Interviewer: The target is the outer membrane lipoprotein Blc from Gammaproteobacteria: MLKVLKNIMFIIIVFQSCYALSQEMQTVKHVDLKKYMGKWYEVARLPNSFQRNCTCTTAQYKFKSSDEISVVNSCIKKGKLSVAKGTAWQENAHDTSKLKVQFFWPFSAKYWILYLSKDYKYAVVGEPSRDYLWFLSRTKQVSPKQMKIMKEVALKNNYNLNNLLTTKNYQCK

The starting design is a 64-residue minibinder: MAFGEMPAEELKEALREAKEDIKKDNDEEDRVYLPAVIREAQKFARENPGDEGVKELLEVVAEL

Where do they meet?

Designer: The binder's opening loop reaches in among the target's strands and lies against target Phe50, Phe103, Phe104 and Phe107. Two binder helices cover the target loop from Pro47 to Asn53. Every structure and binding outcome here is computed, and nothing is measured.

Interviewer: How does Ala2Gly/Asp30Glu/Val32Ala change affinity?

Designer: It is predicted to raise it, so this becomes the parent sequence, the best design so far and the basis for further edits. Gly2 keeps a backbone hydrogen bond to target Asn73 but leaves Tyr111 and Trp134. Ala32 retains only target Asn163, and position 30 still just grazes Asn53. Binder Glu17 now rests against target Arg52, but the contacts don't clearly explain the gain.

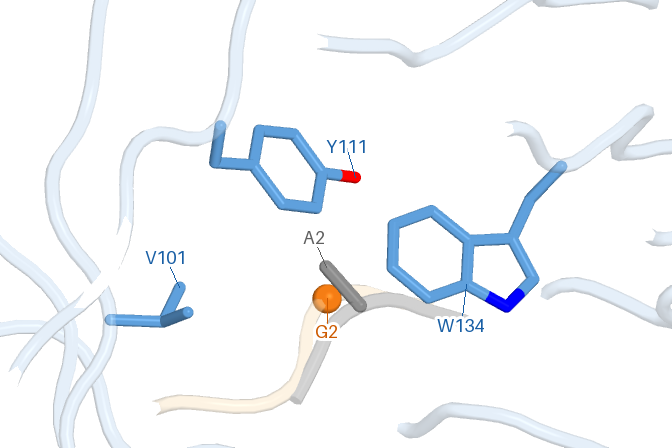
Ala2Gly near target Val101, Tyr111 and Trp134, with the old side chain gray, the new orange and target residues blue. In every panel, a dashed line is a polar contact in that particular model; the discussion ignores those that don't recur across predictions.

Interviewer: Does Glu17Lys/Glu29Gly improve recognition?

Designer: No, predicted recognition worsens sharply, with no reliable placement of the binder. In the parent sequence, Glu17 forms a salt bridge with target Arg52, and Glu29 with Lys168. Reversing one charge and deleting the other plausibly sacrifices both.

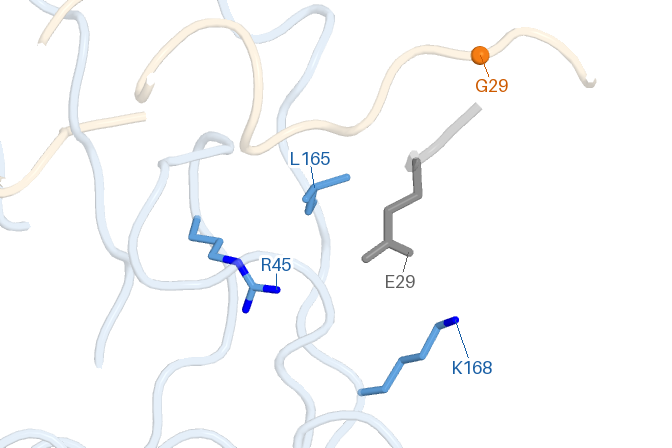
Glu29Gly, overlaid on the parent sequence's pose, near target Arg45, Leu165 and Lys168.

Interviewer: Would Glu5Arg/Asn48Asp be expected to bind less well?

Designer: Yes, much weaker binding is predicted, and no dependable complex emerges. Binder Glu5 lies against target Phe107, which binder Asn48 only brushes. Those contacts don't reveal which edit hurts.

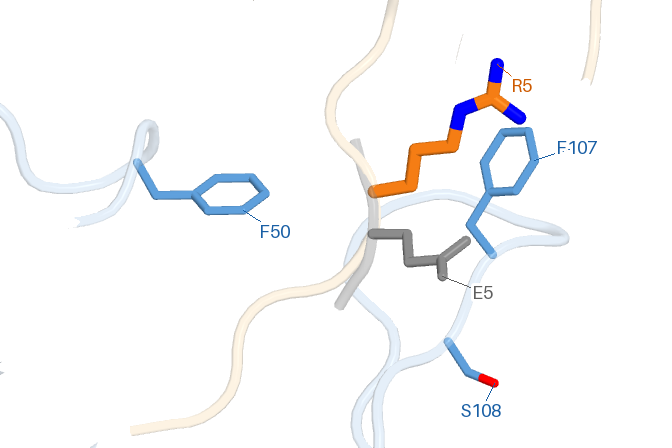
Glu5Arg near target Phe50, Phe107 and Ser108.

Interviewer: Could Glu17Tyr/Asp21Leu/Glu40Leu cost the binder some grip?

Designer: Yes, the modelled grip loosens greatly, leaving the pose uncertain. Three acids disappear: Glu17 pairs with target Arg52, Asp21 with Arg52 and Lys78, and Glu40 hydrogen-bonds to Ser49. The replacements cannot form salt bridges, and leucine's side chain cannot hydrogen-bond, which probably matters.

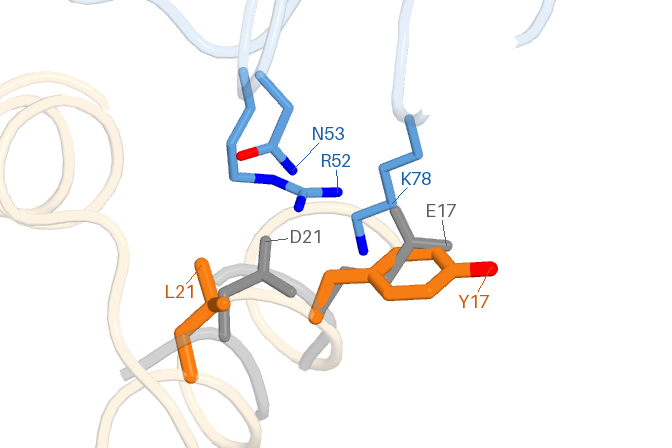
Glu17Tyr/Asp21Leu, overlaid on the parent sequence's pose, near target Arg52, Asn53 and Lys78.

Interviewer: How does Phe3Asn change affinity?

Designer: It lowers predicted affinity. The Phe3 ring nestles among target Phe50, Gln51, Asn73, Phe103 and Trp134, whereas asparagine reaches only the two phenylalanines. Binder Gly2 also loses its bond to target Asn73. A small polar group seems to fill this largely aromatic pocket poorly.

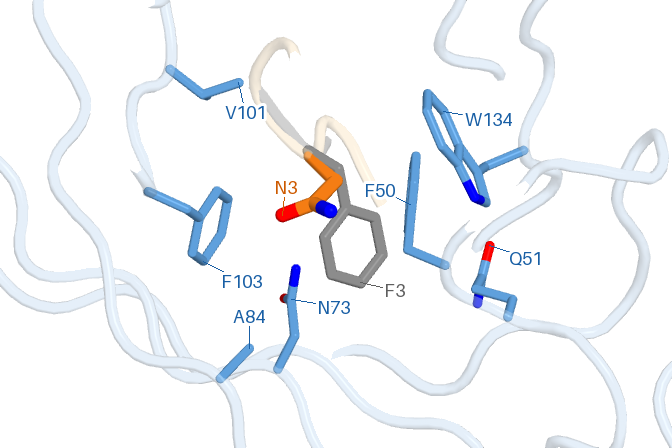
Phe3Asn among target Phe50, Gln51, Asn73, Phe103 and Trp134.

Interviewer: Does Glu40Asn confer better recognition?

Designer: No, it is predicted to be far worse, without a trustworthy pose. Glu40 hydrogen-bonds to both backbone and side chain of target Ser49 and touches Tyr132. Asparagine, shorter and neutral, probably cannot reproduce that arrangement.

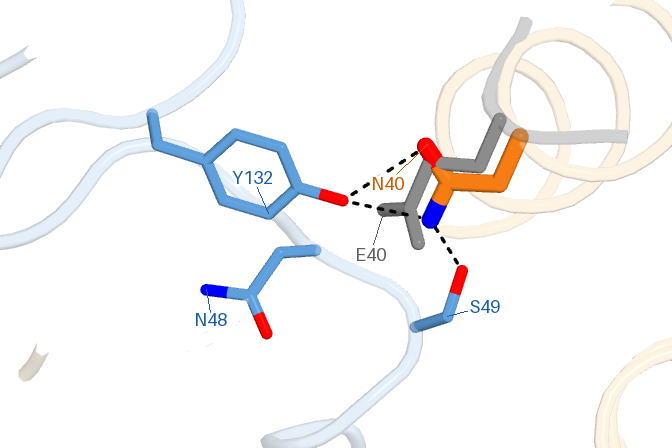
Glu40Asn near target Asn48, Ser49 and Tyr132.

Interviewer: Should we expect Glu5Tyr/Pro7Thr to bind less well?

Designer: Yes, much weaker binding is expected. Tyr5 keeps target Phe107 and adds Phe104, but Thr7 loses proline's hold on both. Binder Phe3 also shifts from target Gln51, Asn73 and Phe103 toward Ala109 and Tyr132. Proline's rigidity may help position the whole loop.

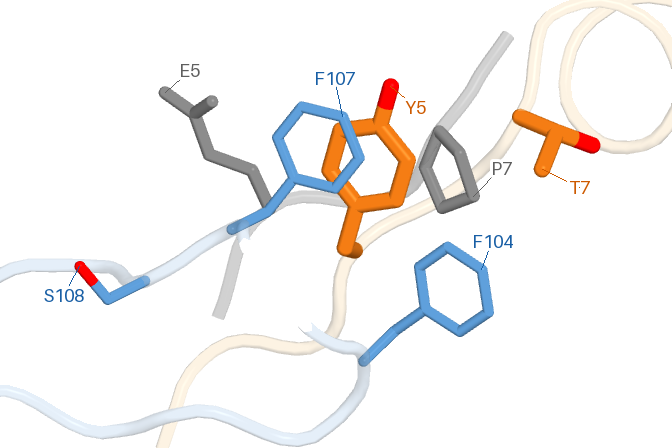
Glu5Tyr/Pro7Thr near target Phe104, Phe107 and Ser108.

Interviewer: Could Tyr33Asp loosen the grip?

Designer: Yes, severely in the prediction, which finds no settled pose. Tyr33 hydrogen-bonds to target Arg45 and the Gln51 backbone while lying against Pro47, Asn48, Arg52 and Leu165. Aspartate presumably lacks the reach and broad surface to do both jobs.

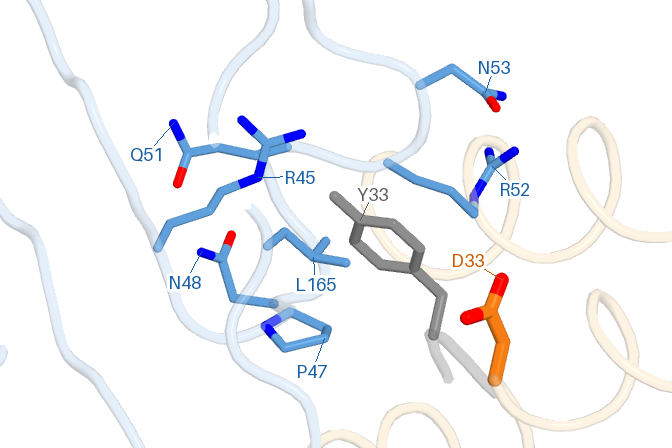
Tyr33Asp, overlaid on the parent sequence's pose, near target Arg45, Pro47, Gln51 and Leu165.

Interviewer: What does Leu11Gln do to affinity?

Designer: Computed affinity falls steeply, and the binder's placement becomes unreliable. Leu11 hardly reaches target Ser49, so direct contact doesn't explain this. Perhaps leucine supports the binder's own fold.

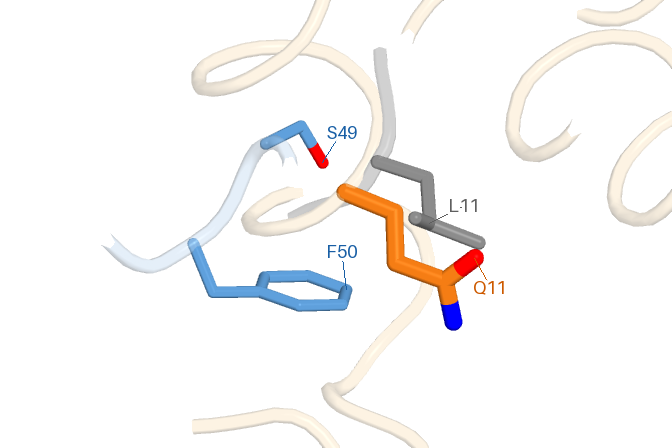
Leu11Gln near target Ser49 and Phe50.

Interviewer: Does Gly2Met/Pro7Ser improve recognition?

Designer: No, modelled recognition is far poorer, with no convincing complex. Methionine adds bulk where Gly2 bonds to target Asn73, and serine removes the ring that meets target Phe104 and Phe107. Either could be responsible.

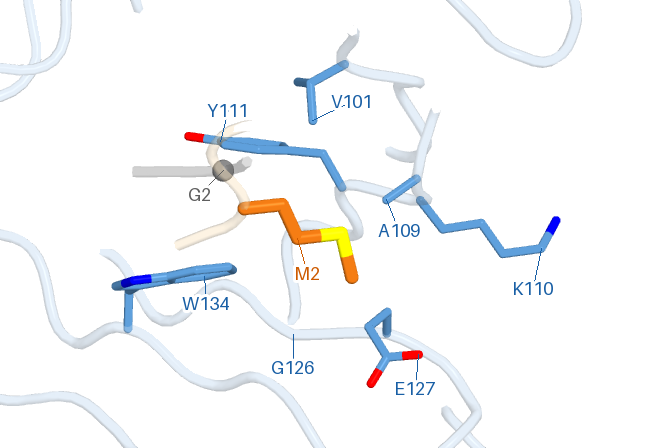
Gly2Met, overlaid on the parent sequence's pose, near target Val101, Tyr111 and Trp134.

Interviewer: Would the Glu5Gln variant be expected to bind less well than the parent sequence?

Designer: No, better binding is predicted, and the edit joins the parent sequence. Gln5 still lies on target Phe107, and binder Asn48 now settles there too, although binder Arg39 loses its packing against target Asp131. A neutral side chain of similar size may suit that aromatic surface better than an acid.

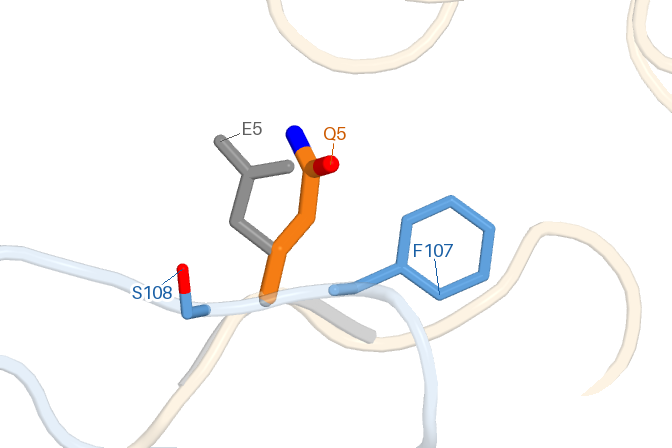
Glu5Gln near target Phe107 and Ser108.

Interviewer: Could Gly2Ala/Glu17Met cost some grip?

Designer: Yes, the computed grip loosens greatly. Ala2 regains target Tyr111 and Trp134, but Met17 gives up the salt bridge to target Arg52, and binder Asp21 loses its hydrogen bond to Asn53. The extra packing apparently cannot offset the losses, though neither edit is isolated.

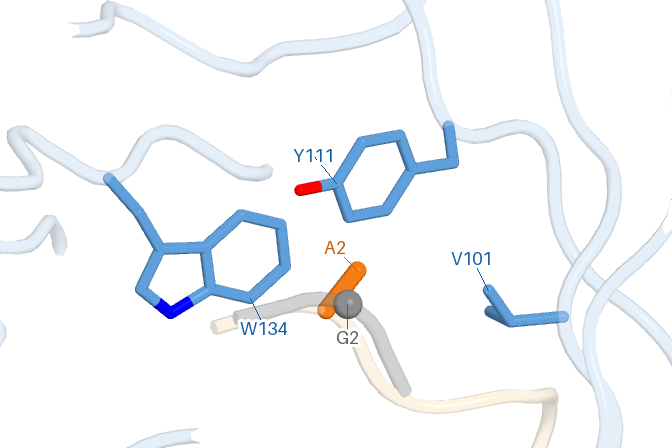
Gly2Ala near target Val101, Tyr111 and Trp134.

Interviewer: How does Gly2Met/Phe3Lys/Pro7Thr change affinity?

Designer: Predicted affinity drops a long way. Met2 reaches target Tyr111 and Trp134, but Lys3 loses Gln51, Asn73 and Phe103, and Thr7 makes no lasting contact. Binder Met1 also lets go of target Thr57, Thr58 and Tyr61, suggesting a displaced loop.

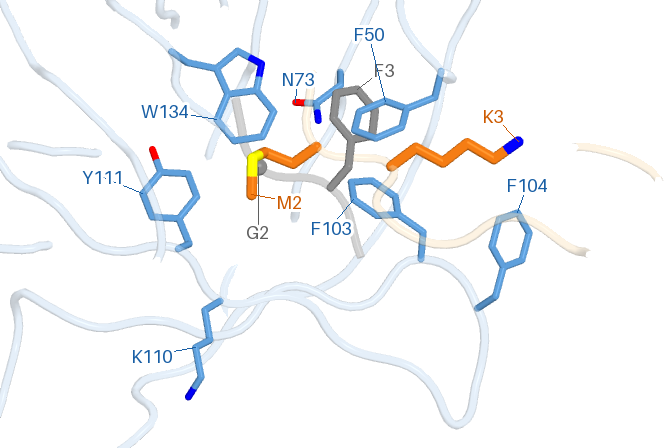
Gly2Met/Phe3Lys near target Phe50, Asn73, Phe103, Tyr111 and Trp134.

Interviewer: Does Glu28Ala/Val37Ile confer improved recognition?

Designer: Yes, predicted recognition improves, and both edits enter the parent sequence. Isoleucine, one carbon larger, keeps valine's contact with target Ser49 and adds Arg52. Position 28 has no stable target contact either way, though alanine generally favors helices. Both could contribute.

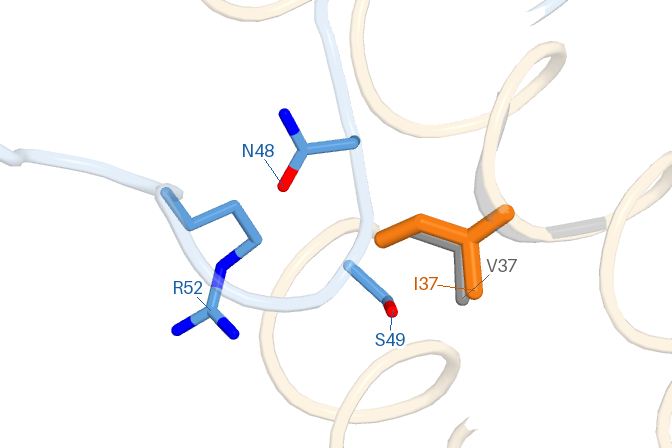
Val37Ile near target Asn48, Ser49 and Arg52.

Interviewer: Would Gln5Tyr/Pro7Tyr be expected to bind less well?

Designer: Yes, far weaker binding is expected. Tyr5 keeps target Phe107, but Tyr7 loses it and only skims Phe104. Binder Glu10 leaves target Phe104, and binder Gly2 loses its Asn73 bond. Loop shape may matter more here than added aromatic rings.

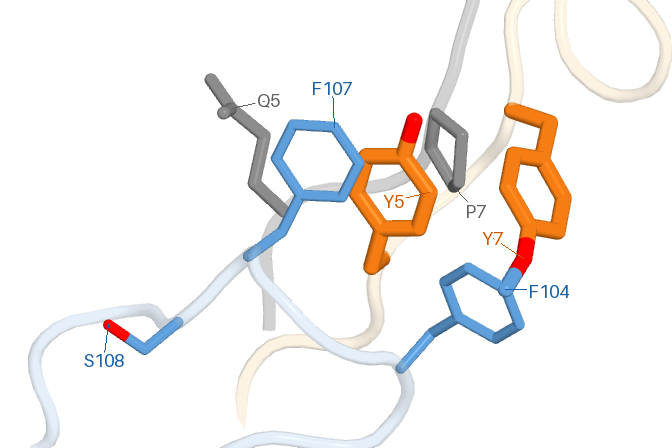
Gln5Tyr/Pro7Tyr near target Phe104, Phe107 and Ser108.

Interviewer: Could Gly2Ala/Phe3Ala/Lys43Arg weaken the grip?

Designer: Yes, the modelled grip loosens. Arg43 turns lysine's glancing contacts into salt bridges with target Glu127 and Asp131 and a hydrogen bond to Ser129. Ala2 adds target Val101 and Tyr111, but Ala3 retains only Phe50. Emptying that pocket may outweigh the gains.

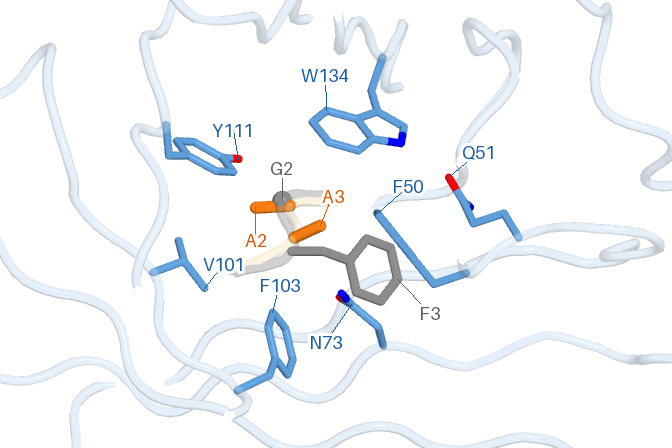
Gly2Ala/Phe3Ala near target Phe50, Asn73, Val101, Phe103 and Tyr111.

Interviewer: How does Glu29Tyr affect affinity?

Designer: It is predicted to lower it greatly, with no clear pose. Glu29 lies against target Leu165 and pairs with Lys168. A bulky neutral ring cannot supply that salt bridge, a likely cost shared with the earlier glycine.

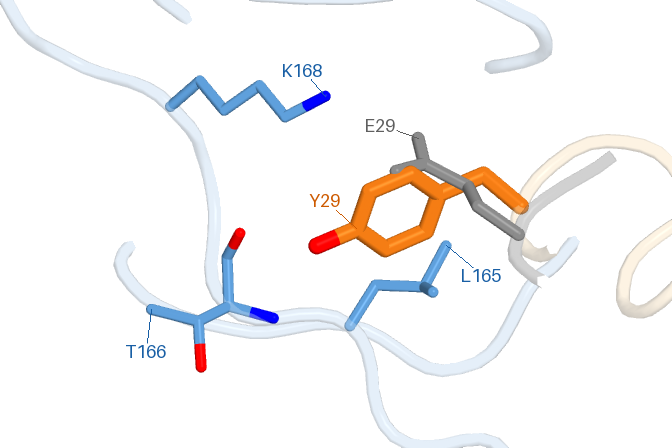
Glu29Tyr, overlaid on the parent sequence's pose, near target Leu165, Thr166 and Lys168.

Interviewer: Does Phe3Met/Gln5Phe/Ala14Leu improve recognition?

Designer: No, computed recognition is much worse. Met3 keeps target Phe50 but trades Gln51, Asn73 and Phe103 for Trp134. Phe5 stays on target Phe107 and Leu14 settles against Ser49, while binder Pro7 and Glu10 lose target Phe107 and Phe104, respectively. Hydrophobicity alone seems no substitute for fit.

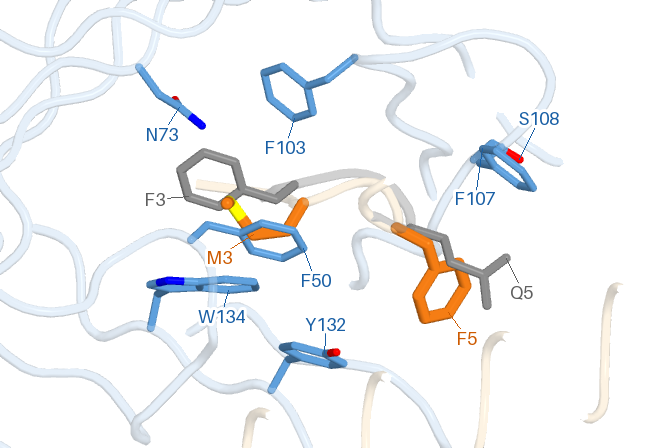
Phe3Met/Gln5Phe near target Phe50, Phe103, Phe107 and Trp134.

Interviewer: Which design is best overall?

Designer: The one carrying Ala2Gly/Glu5Gln/Glu28Ala/Asp30Glu/Val32Ala/Val37Ile. It is predicted to bind far better than the start, with a confidently modelled interface: MGFGQMPAEELKEALREAKEDIKKDNDAEERAYLPAIIREAQKFARENPGDEGVKELLEVVAEL

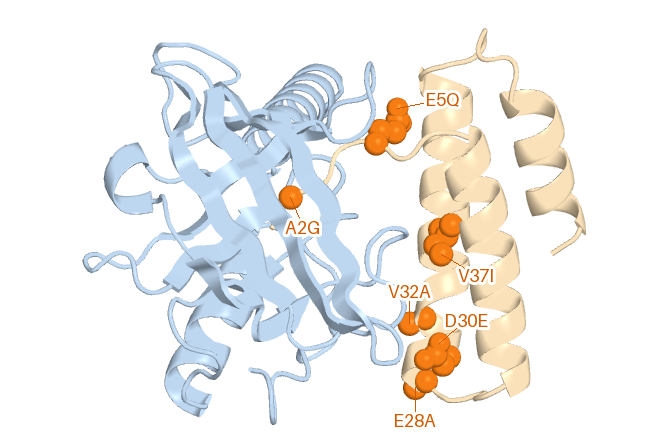
The final complex, with the target pale blue, the binder pale orange and side chains differing from the start as orange spheres.

Interviewer: What does this target want from a binder?

Designer: In the opening loop, the predictions favor Phe3 in the aromatic pocket and neutral Gln5 against target Phe107. They also lean toward a small Gly2 and a rigid Pro7, though those positions change only alongside others.

On the helices, they favor Tyr33 for packing and hydrogen bonds, Glu40 facing target Ser49, Glu29 facing Lys168, and hydrophobic Leu11, perhaps for the fold. Combined edits also support acids at binder positions 17 and 21 and isoleucine at 37, all near target Arg52. The predictions argue against removing those acids, shrinking Phe3 or Tyr33, or adding bulk to the opening loop at the expense of its existing contacts.